Student: The target is the protein with UniProt accession Q9YDZ1: MVQGLPGEFEDYLYRVIASLYRYAERLVVVDYPSSPTRRSIDLIVSLPGSRVVLIKAIYDASLISKKEVEELSAVANSLGVSAVIIAERMGREDLLTGVVYDRYGVNMVNLETFENFVSGREEVYVTRYKDIYTVSISSEKLREKRLEKGLSLGHLAYMLKTSRKSIYEYERGVMSPSVEKAEKLVDILGEEILEPIDILTSPRKPVSKRDFDKPEEALVGEKLLELGFKVSHAKRTVVDLVAGRSGEEGVGSRIMIVVKRSREGRERMMSRIMKGVKMGSILSSSLYAVVNREEKSLIKDIDYTKTIVKDVREFINDVSRGRVEENEE

The starting design is a 95-residue minibinder: SPEELEEAIERIYEAVRIVFMAFEREEQGRLEEAMEKYREAVRILEEVLKELEKVLPRIDSEEEREIVERVIEFLREAIEAYLEFVEELEKQRGE

Backbone model:
């Protein structure tokens, strides 16, 4: 049961959930922290084709800060999954259907666009770049179709009322045409020159370096980095640390960790563990709970088949020996 | 100063690697060696803490000041935690 979110934020999140329910193989709501504007991730969905997507869902994207989006991006990158922002507005500007926007390096689309894309109803071709709308064109197909028509760069430029240099740059993939120019190109050369945008690409921001929030978290993160994992420290979601590594033996390794703080109440820690188990299940990852040795016995009601409880020393020793994804002893 | 913070961070990671050595010694049952490594890490962190506490009042940038304050809090928590590890091992040695 989703605990009461603020009215307007909850209403939009429910709209997104209702829309995606028919298309997602699995869907997990991430409702921590309780404030929607301080959360980096609202939903995780598994789509056909083994595509896992981390979703930030907020009606007005101007209400989410750079810090939240950077965390979304870093977590997705470390886990080797996609991230997207679903919003209807950015401040005073409504998001147009069929257009991909950028918010701090993460793709942003409205709900209708996302639904049309995941359902296969419509492809997406248009990006908002700076203050103009551009269309995704296959450089290879553009050149191929121009040559098939017997058109020189100069002749095509004349027909479009643009420069020869612009056509050259389109064919090199350096520049994308405006919507107006692209419509003319399609009229002349055909729709085959259009290249669909995959809005579910991995975020482009590099994985963050080390963080100093908690000593145990720093130790865990540093050891995982030494072992070749991409690691992200999170402050605005259920877990404190995520790590991922590609492997020849399958999909790769994913680790999610909740670190108990000395001042955190037992009930709050247990709540995060339970929510983290749900997050881990859709990511095919076990959840680790890193606690002090003395506190390990105080967490007796945990379902150990879904959560692996370790103190920091046990965790470090186990990962050093390659036991990370095994059941607790 | 950015250079002073960067140097402090490098020294913190030096201490972290020493703590990894302590973990290894502890796992092997080498309790005296583990305690020595934890104390070595603590000495490094205490030196860094002292240096950052001296620098903090001279920082003009609010953003830089907040970063240094977070690192100082980390250092205090880490020193306490590693000394607790030593206390735990001292109890085991008495057995």
């Amino acid at each position: 049961m989703v605990q009461g979110l603020p009215g307007e934020f909850e209403d939009y999140l429910y709209r997104v959930i209702a829309s995606l329910y028919r298309y997602a193989e699995r869907l997990v709501v991430v409702d921590y922290p309780s404030s929607p504007t301080r959360r980096s991730i609202d939903l995780i969905v598994s789509l056909p084709g083994s595509r896992v997507v981390l979703i930030k869902a907020i009606y007005d994207a101007s209400l989410i800060s750079k810090k939240e989006v950077e965390e979304l991006s870093a977590v997705a990158n470390s886990l080797g999954v996609s991230a997207v922002i679903i919003a209807e507005r950015m401040g005073r500007e409504d998001l147009l259907t069929g257009v991909v926007y950028d918010r701090y390096g993460v793709n942003m689309v409205n709900l209708e666009t996302f639904e049309n894309f995941v359902s296969g109803r419509e492809e997406v071709y248009v990006t908002r770049y700076k203050d103009i709308y551009t269309v995704s064109i296959s450089s290879e197909k553009l050149r191929e179709k121009r040559l098939e028509k017997g058109l020189s760069l100069g002749h095509l430029a004349y027909m479009l009322k643009t420069s020869r240099k612009s056509i050259y740059e389109y064919e090199r993939g350096v520049m994308s045409p405006s919507v107006e120019k692209a419509e003319k190109l399609v009229d002349i050369l055909g729709e085959e020159i259009l290249e669909p945008i995959d809005i579910l690409t991995s975020p482009r921001k590099p994985v963050s370096k080390r963080d100093f929030d908690k000593p145990e978290e720093a130790l865990v993160g540093e050891k995982l980095l030494e072992l070749g994992f991409k690691v992200s420290h999170a402050k605005r979601t259920v877990v404190d640390l995520v790590a991922g590594r590609s492997g020849e033996e399958g999909v790769g390794s994913r680790i999610m960790i909740v670190v108990k703080r000395s001042r955190e109440g037992r009930e709050r820690m247990m709540s995060r563990i339970m929510k983290g188990v749900k997050m881990g299940s859709i990511l095919s990852s076990s959840l680790y709970a890193v606690v002090n040795r003395e506190e390990k016995s105080l967490i007796k009601d945990i379902d150990y088949t879904k959560t692996i409880v370790k103190d920091v020393r046990e965790f470090i020793n186990d990962v050093s020996r390659g036991r990370v994804e095994e059941n607790e002893e | 100063s950015p250079e002073e913070l960067e140097e402090a961070i490098e020294r913190i990671y030096e201490a972290v690697r020493i703590v990894f050595m302590a973990f290894e010694r502890e796992e092997q049952g080498r309790l005296e060696e583990a305690m020595e490594k934890y104390r070595e890490a603590v000495r490094i962190l205490e030196e860094v803490l002292k240096e950052l506490e001296k620098v903090l009042p001279r920082i003009d940038s609010e953003e830089e000041r907040e970063i240094v304050e977070r690192v100082i809090e980390f250092l205090r928590e880490a020193i306490e935690a590693y000394l607790e590890f030593v206390e735990e091992l001292e109890k085991q040695r008495g057995e």

Where do they meet?

Tutor: Binder helices 1 and 3 cover a nonpolar patch formed by the target's Phe212, Pro215, Leu219 and Ile316, bordered by charged residues such as Glu222, Lys223 and Arg313. Every structure here is a model, and every effect on binding is predicted from those models rather than measured.

Student: What does the first trial, E26L, do?

Tutor: Predicted affinity stays about the same, so the start remains the current lead. Binder Glu26, on helix 1, forms a salt bridge with target Arg313. Leucine loses it and only grazes target Ser271, but the pose also changes, which obscures the bridge's worth.

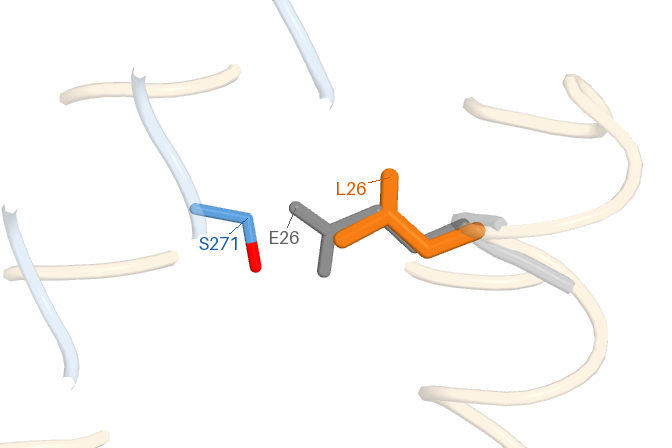
E26L near target Ser271, with the old binder laid onto the new pose, the old side chain gray, the new one orange and the target's residues blue. Only one of the repeated predictions is pictured each time, with dashes for its possible hydrogen bonds; some don't hold up in repeat predictions, and the text doesn't count them.

Student: And V16F, on the same helix?

Tutor: Computed binding goes down. Binder Val16 rests against target Leu219 and Glu222, whereas phenylalanine meets target Val174 and Met175 in a different pose. The ring is probably too bulky for the original space.

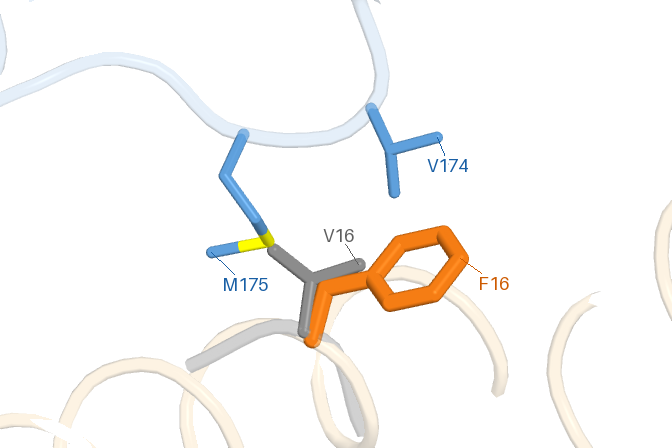
V16F with target Val174 and Met175, the old binder overlaid on the new pose.

Student: What about Q92D, near the end of helix 3?

Tutor: Predicted affinity falls sharply. Binder Gln92 only brushes target Arg293, yet with aspartate the binder cannot be placed reliably. That faint contact doesn't explain so large a loss.

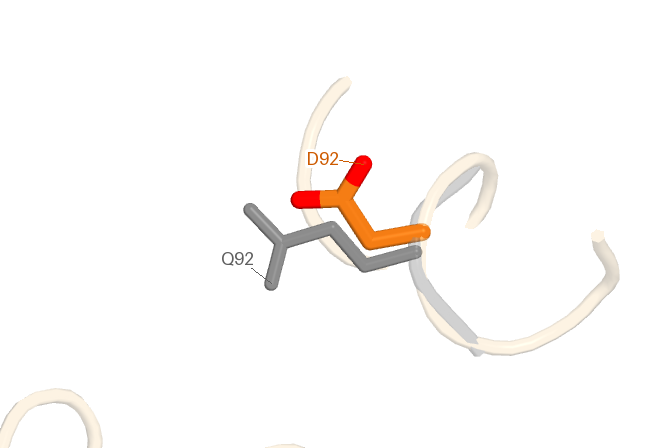
Q92D, the old binder overlaid on the new pose, with no target residue close enough to draw.

Student: Back at position 16, how does V16I fare?

Tutor: It scores above the start and becomes the current lead. Isoleucine touches target Leu219 and Glu222 as valine does, though binder Glu27 loses a hydrogen bond to target Asn317. One extra carbon plausibly fills a space that a whole ring overfills.

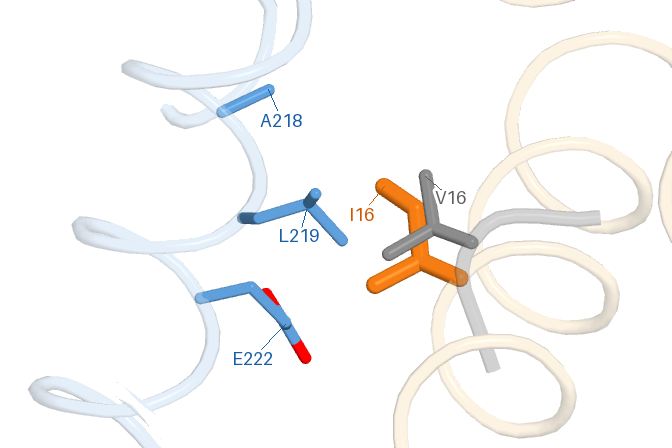
V16I with target Ala218, Leu219 and Glu222.

Student: What happens with A78K?

Tutor: It is predicted to bind far more weakly. Binder Ala78, on helix 3, lies against target Pro215, and the lysine variant has no dependable placement. A long, charged side chain probably cannot fit where a methyl group meets the proline ring.

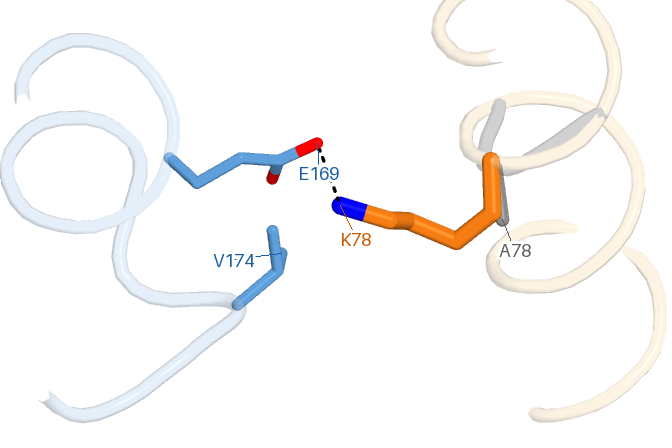
A78K with target Glu169 and Val174, the old binder overlaid on the new pose.

Student: And M21I, on helix 1?

Tutor: Predicted affinity is lower. Neither residue keeps a steady hold on the target. Elsewhere, binder Arg17 and Glu63 gain salt bridges to target Glu222 and Lys209, and Glu27 regains its hydrogen bond. However, binder Phe20 leaves target Ile316, and Phe23 leaves target Leu219. The lost nonpolar packing may outweigh the polar gains.

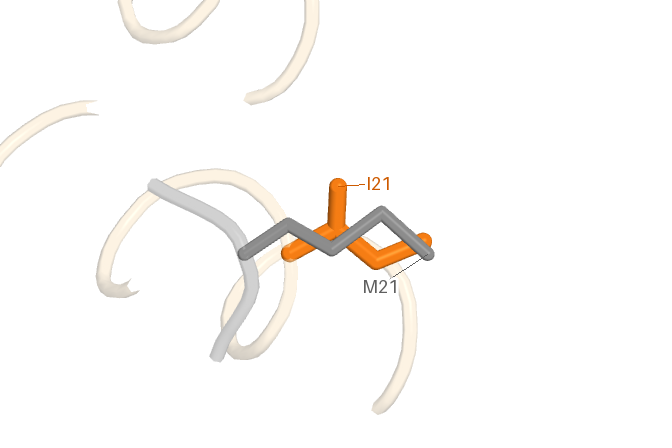
M21I, with no target residue close enough to draw.

Student: What about M21R instead?

Tutor: Computed binding goes up, and this mutation joins V16I in the current lead. Arg21 has no consistent target contact either. Binder Arg17 pairs with target Glu222 while nearing the like-charged Arg210, and binder Arg70 moves away from target Lys235. The Arg17 bridge also appears with M21I, so it cannot explain the gain alone. The effect seems indirect.

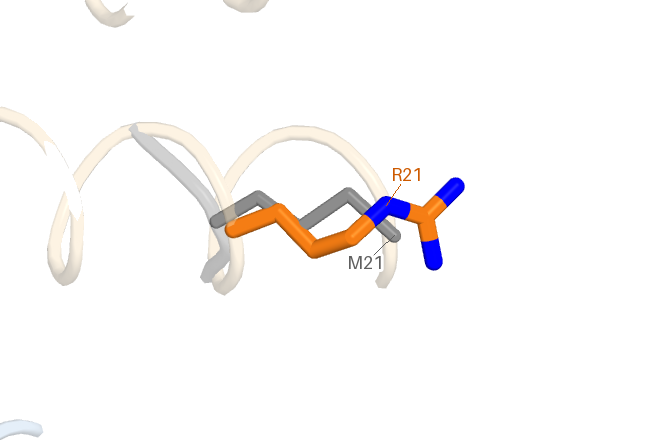
M21R, with no target residue near enough to show.

Student: How does the pair F20W+F74L do?

Tutor: It scores far below the current lead. Binder Phe20, on helix 1, spans target Leu219, Glu222, Lys223, Glu226 and Ile316, while Phe74, on helix 3, covers target Phe212, Lys214, Pro215 and Ala218. After the mutations the binder relocates. Trp20 lies against target Ile132, Thr134, Met175 and Ser178 and hydrogen-bonds to the Ser176 backbone, while Leu74 has no lasting partner. Tryptophan may be too large for the original site, but this trial doesn't separate the two changes.

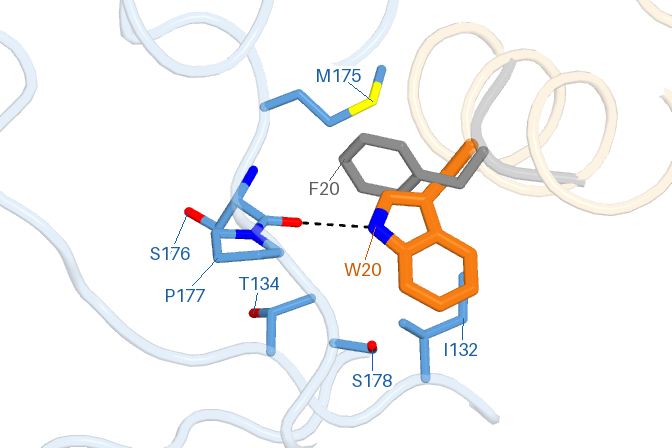
F20W with target Ile132, Thr134 and Met175 through Ser178, the old binder overlaid on the new pose.

Student: And F20S+F74I?

Tutor: Predicted affinity falls steeply. Both rings are gone, and no trustworthy pose emerges. Small, polar serine may leave target Leu219 and Ile316 uncovered, although isoleucine could share the blame.

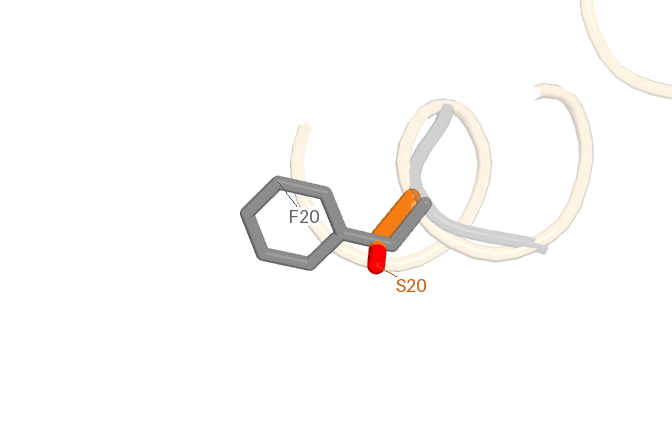
F20S, the old binder overlaid on the new pose, with no target residue within drawing range.

Student: What comes of F20L+A81L?

Tutor: This variant is predicted to bind more tightly and becomes the current lead. Binder Leu20 keeps phenylalanine's partners except target Glu226. On helix 3, Leu81 reaches target Pro215 and Glu216, where alanine has no regular contact. Binder Arg21 now forms a salt bridge with target Glu226, though it also nears the positive Lys223. Broader packing and that bridge may both help, but neither mutation can be credited alone.

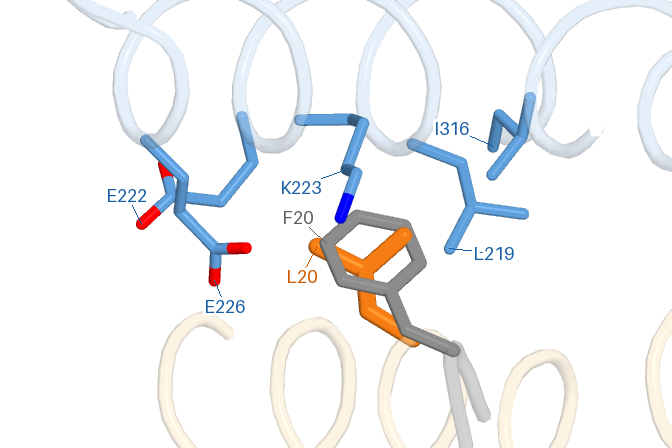
F20L with target Leu219, Glu222, Lys223, Glu226 and Ile316.

Student: And L20R+L81A, at those same positions?

Tutor: Computed binding goes down a long way, and the binder's placement becomes uncertain. Alanine gives up the reach to target Pro215 and Glu216, while arginine would put a charge beside target Leu219, Ile316 and Lys223. Earlier leads dock with Ala81, so arginine is the likelier cause, though it isn't tested alone.

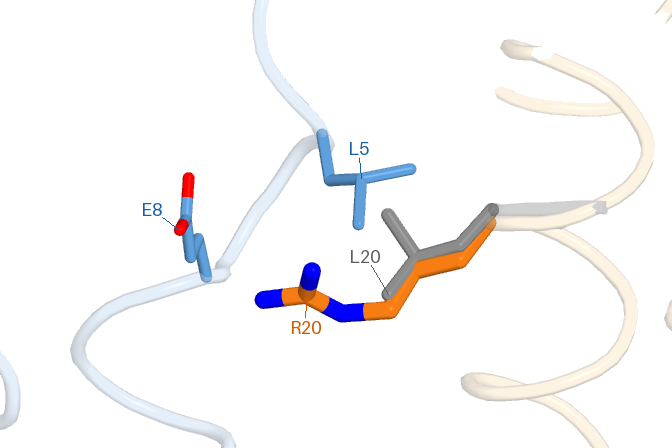
L20R with target Leu5 and Glu8, the old binder overlaid on the new pose.

Student: What does Y13L change?

Tutor: Predicted affinity hardly moves, so the current lead keeps Tyr13. From helix 1, either residue lies against Arg210 and Phe212 in a target loop, suggesting that nonpolar bulk is enough there.

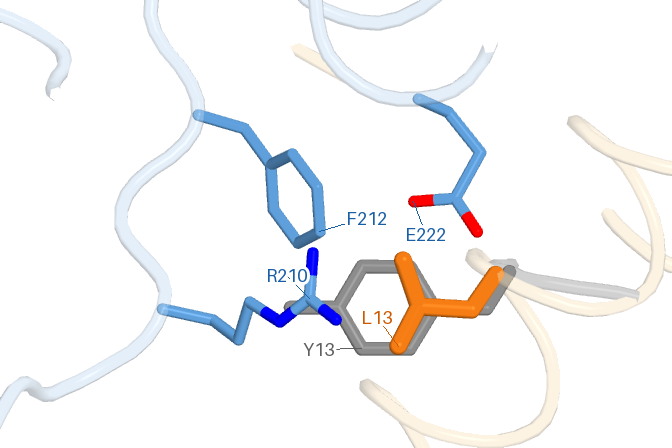
Y13L with target Arg210, Phe212 and Glu222.

Student: How about F74D?

Tutor: It scores about level with the current lead and isn't kept. Of the ring's partners, aspartate retains only target Lys214, and it adds a hydrogen bond to target Ser262. Binder Glu6 also gains a salt bridge to target Lys209, so polar contacts may offset the lost packing. This hints that position 20 matters more in the earlier paired mutations at 20 and 74, although the replacements and background differ.

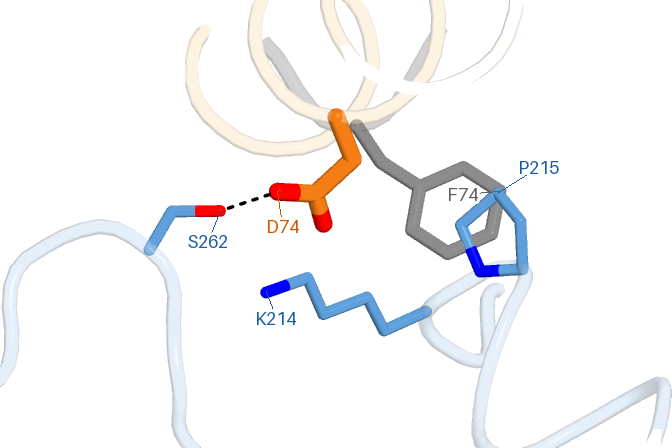
F74D with target Lys214, Pro215 and Ser262, the old binder overlaid on the new pose.

Student: And Y82F, also on helix 3?

Tutor: Computed binding is essentially unchanged, and Tyr82 stays. Either ring just skims target Leu219, so the hydroxyl seems dispensable. Binder Glu10 and Arg70 gain salt bridges to target Arg210 and Asp213, while Glu27 loses its bridge to target Arg321, with no clear net effect.

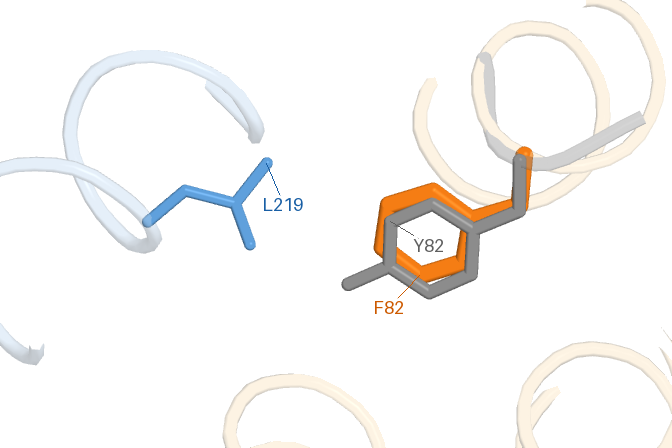
Y82F with target Leu219.

Student: Which design comes out best overall?

Tutor: The one carrying V16I+F20L+M21R+A81L. Its interface is confidently modelled, and its predicted affinity is far higher than the start's: SPEELEEAIERIYEAIRIVLRAFEREEQGRLEEAMEKYREAVRILEEVLKELEKVLPRIDSEEEREIVERVIEFLREAIELYLEFVEELEKQRGE

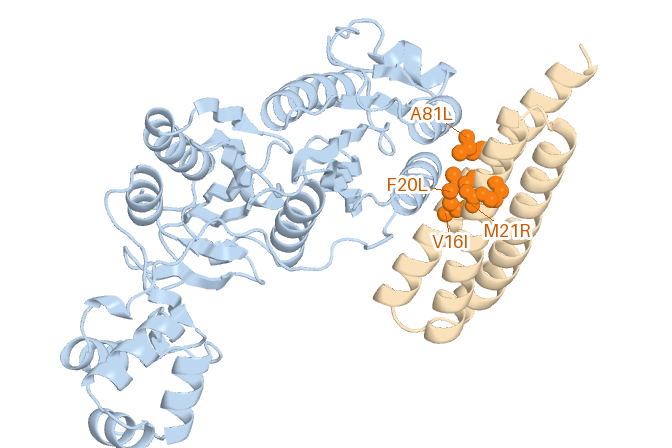
The final complex, with the target pale blue, the binder pale orange and side chains that differ from the start as orange spheres.

Student: So what does this target want from a binder?

Tutor: The predictions favor medium-sized aliphatic side chains at the center: binder Ile16 against target Leu219 and Glu222, and Leu20 together with Leu81, covering target Leu219, Ile316 and Pro215. Position 78 does better with alanine than with lysine. Binder Phe23 and Phe85 extend the packing around target Arg313, though neither is varied.

At the rim, the best model pairs binder Arg17, Arg21 and Glu24 with target Glu222, Glu226 and Lys223, and sets binder Glu26, Glu27 and Glu88 against target arginines. Extra salt bridges alone don't guarantee a predicted gain. Binder positions 13, 26, 74 and 82 tolerate the single mutations tried.

The predictions disfavor phenylalanine at 16, isoleucine at 21 and aspartate at 92. Judging from paired mutations only, they also argue against a very large, small polar or positively charged residue at 20.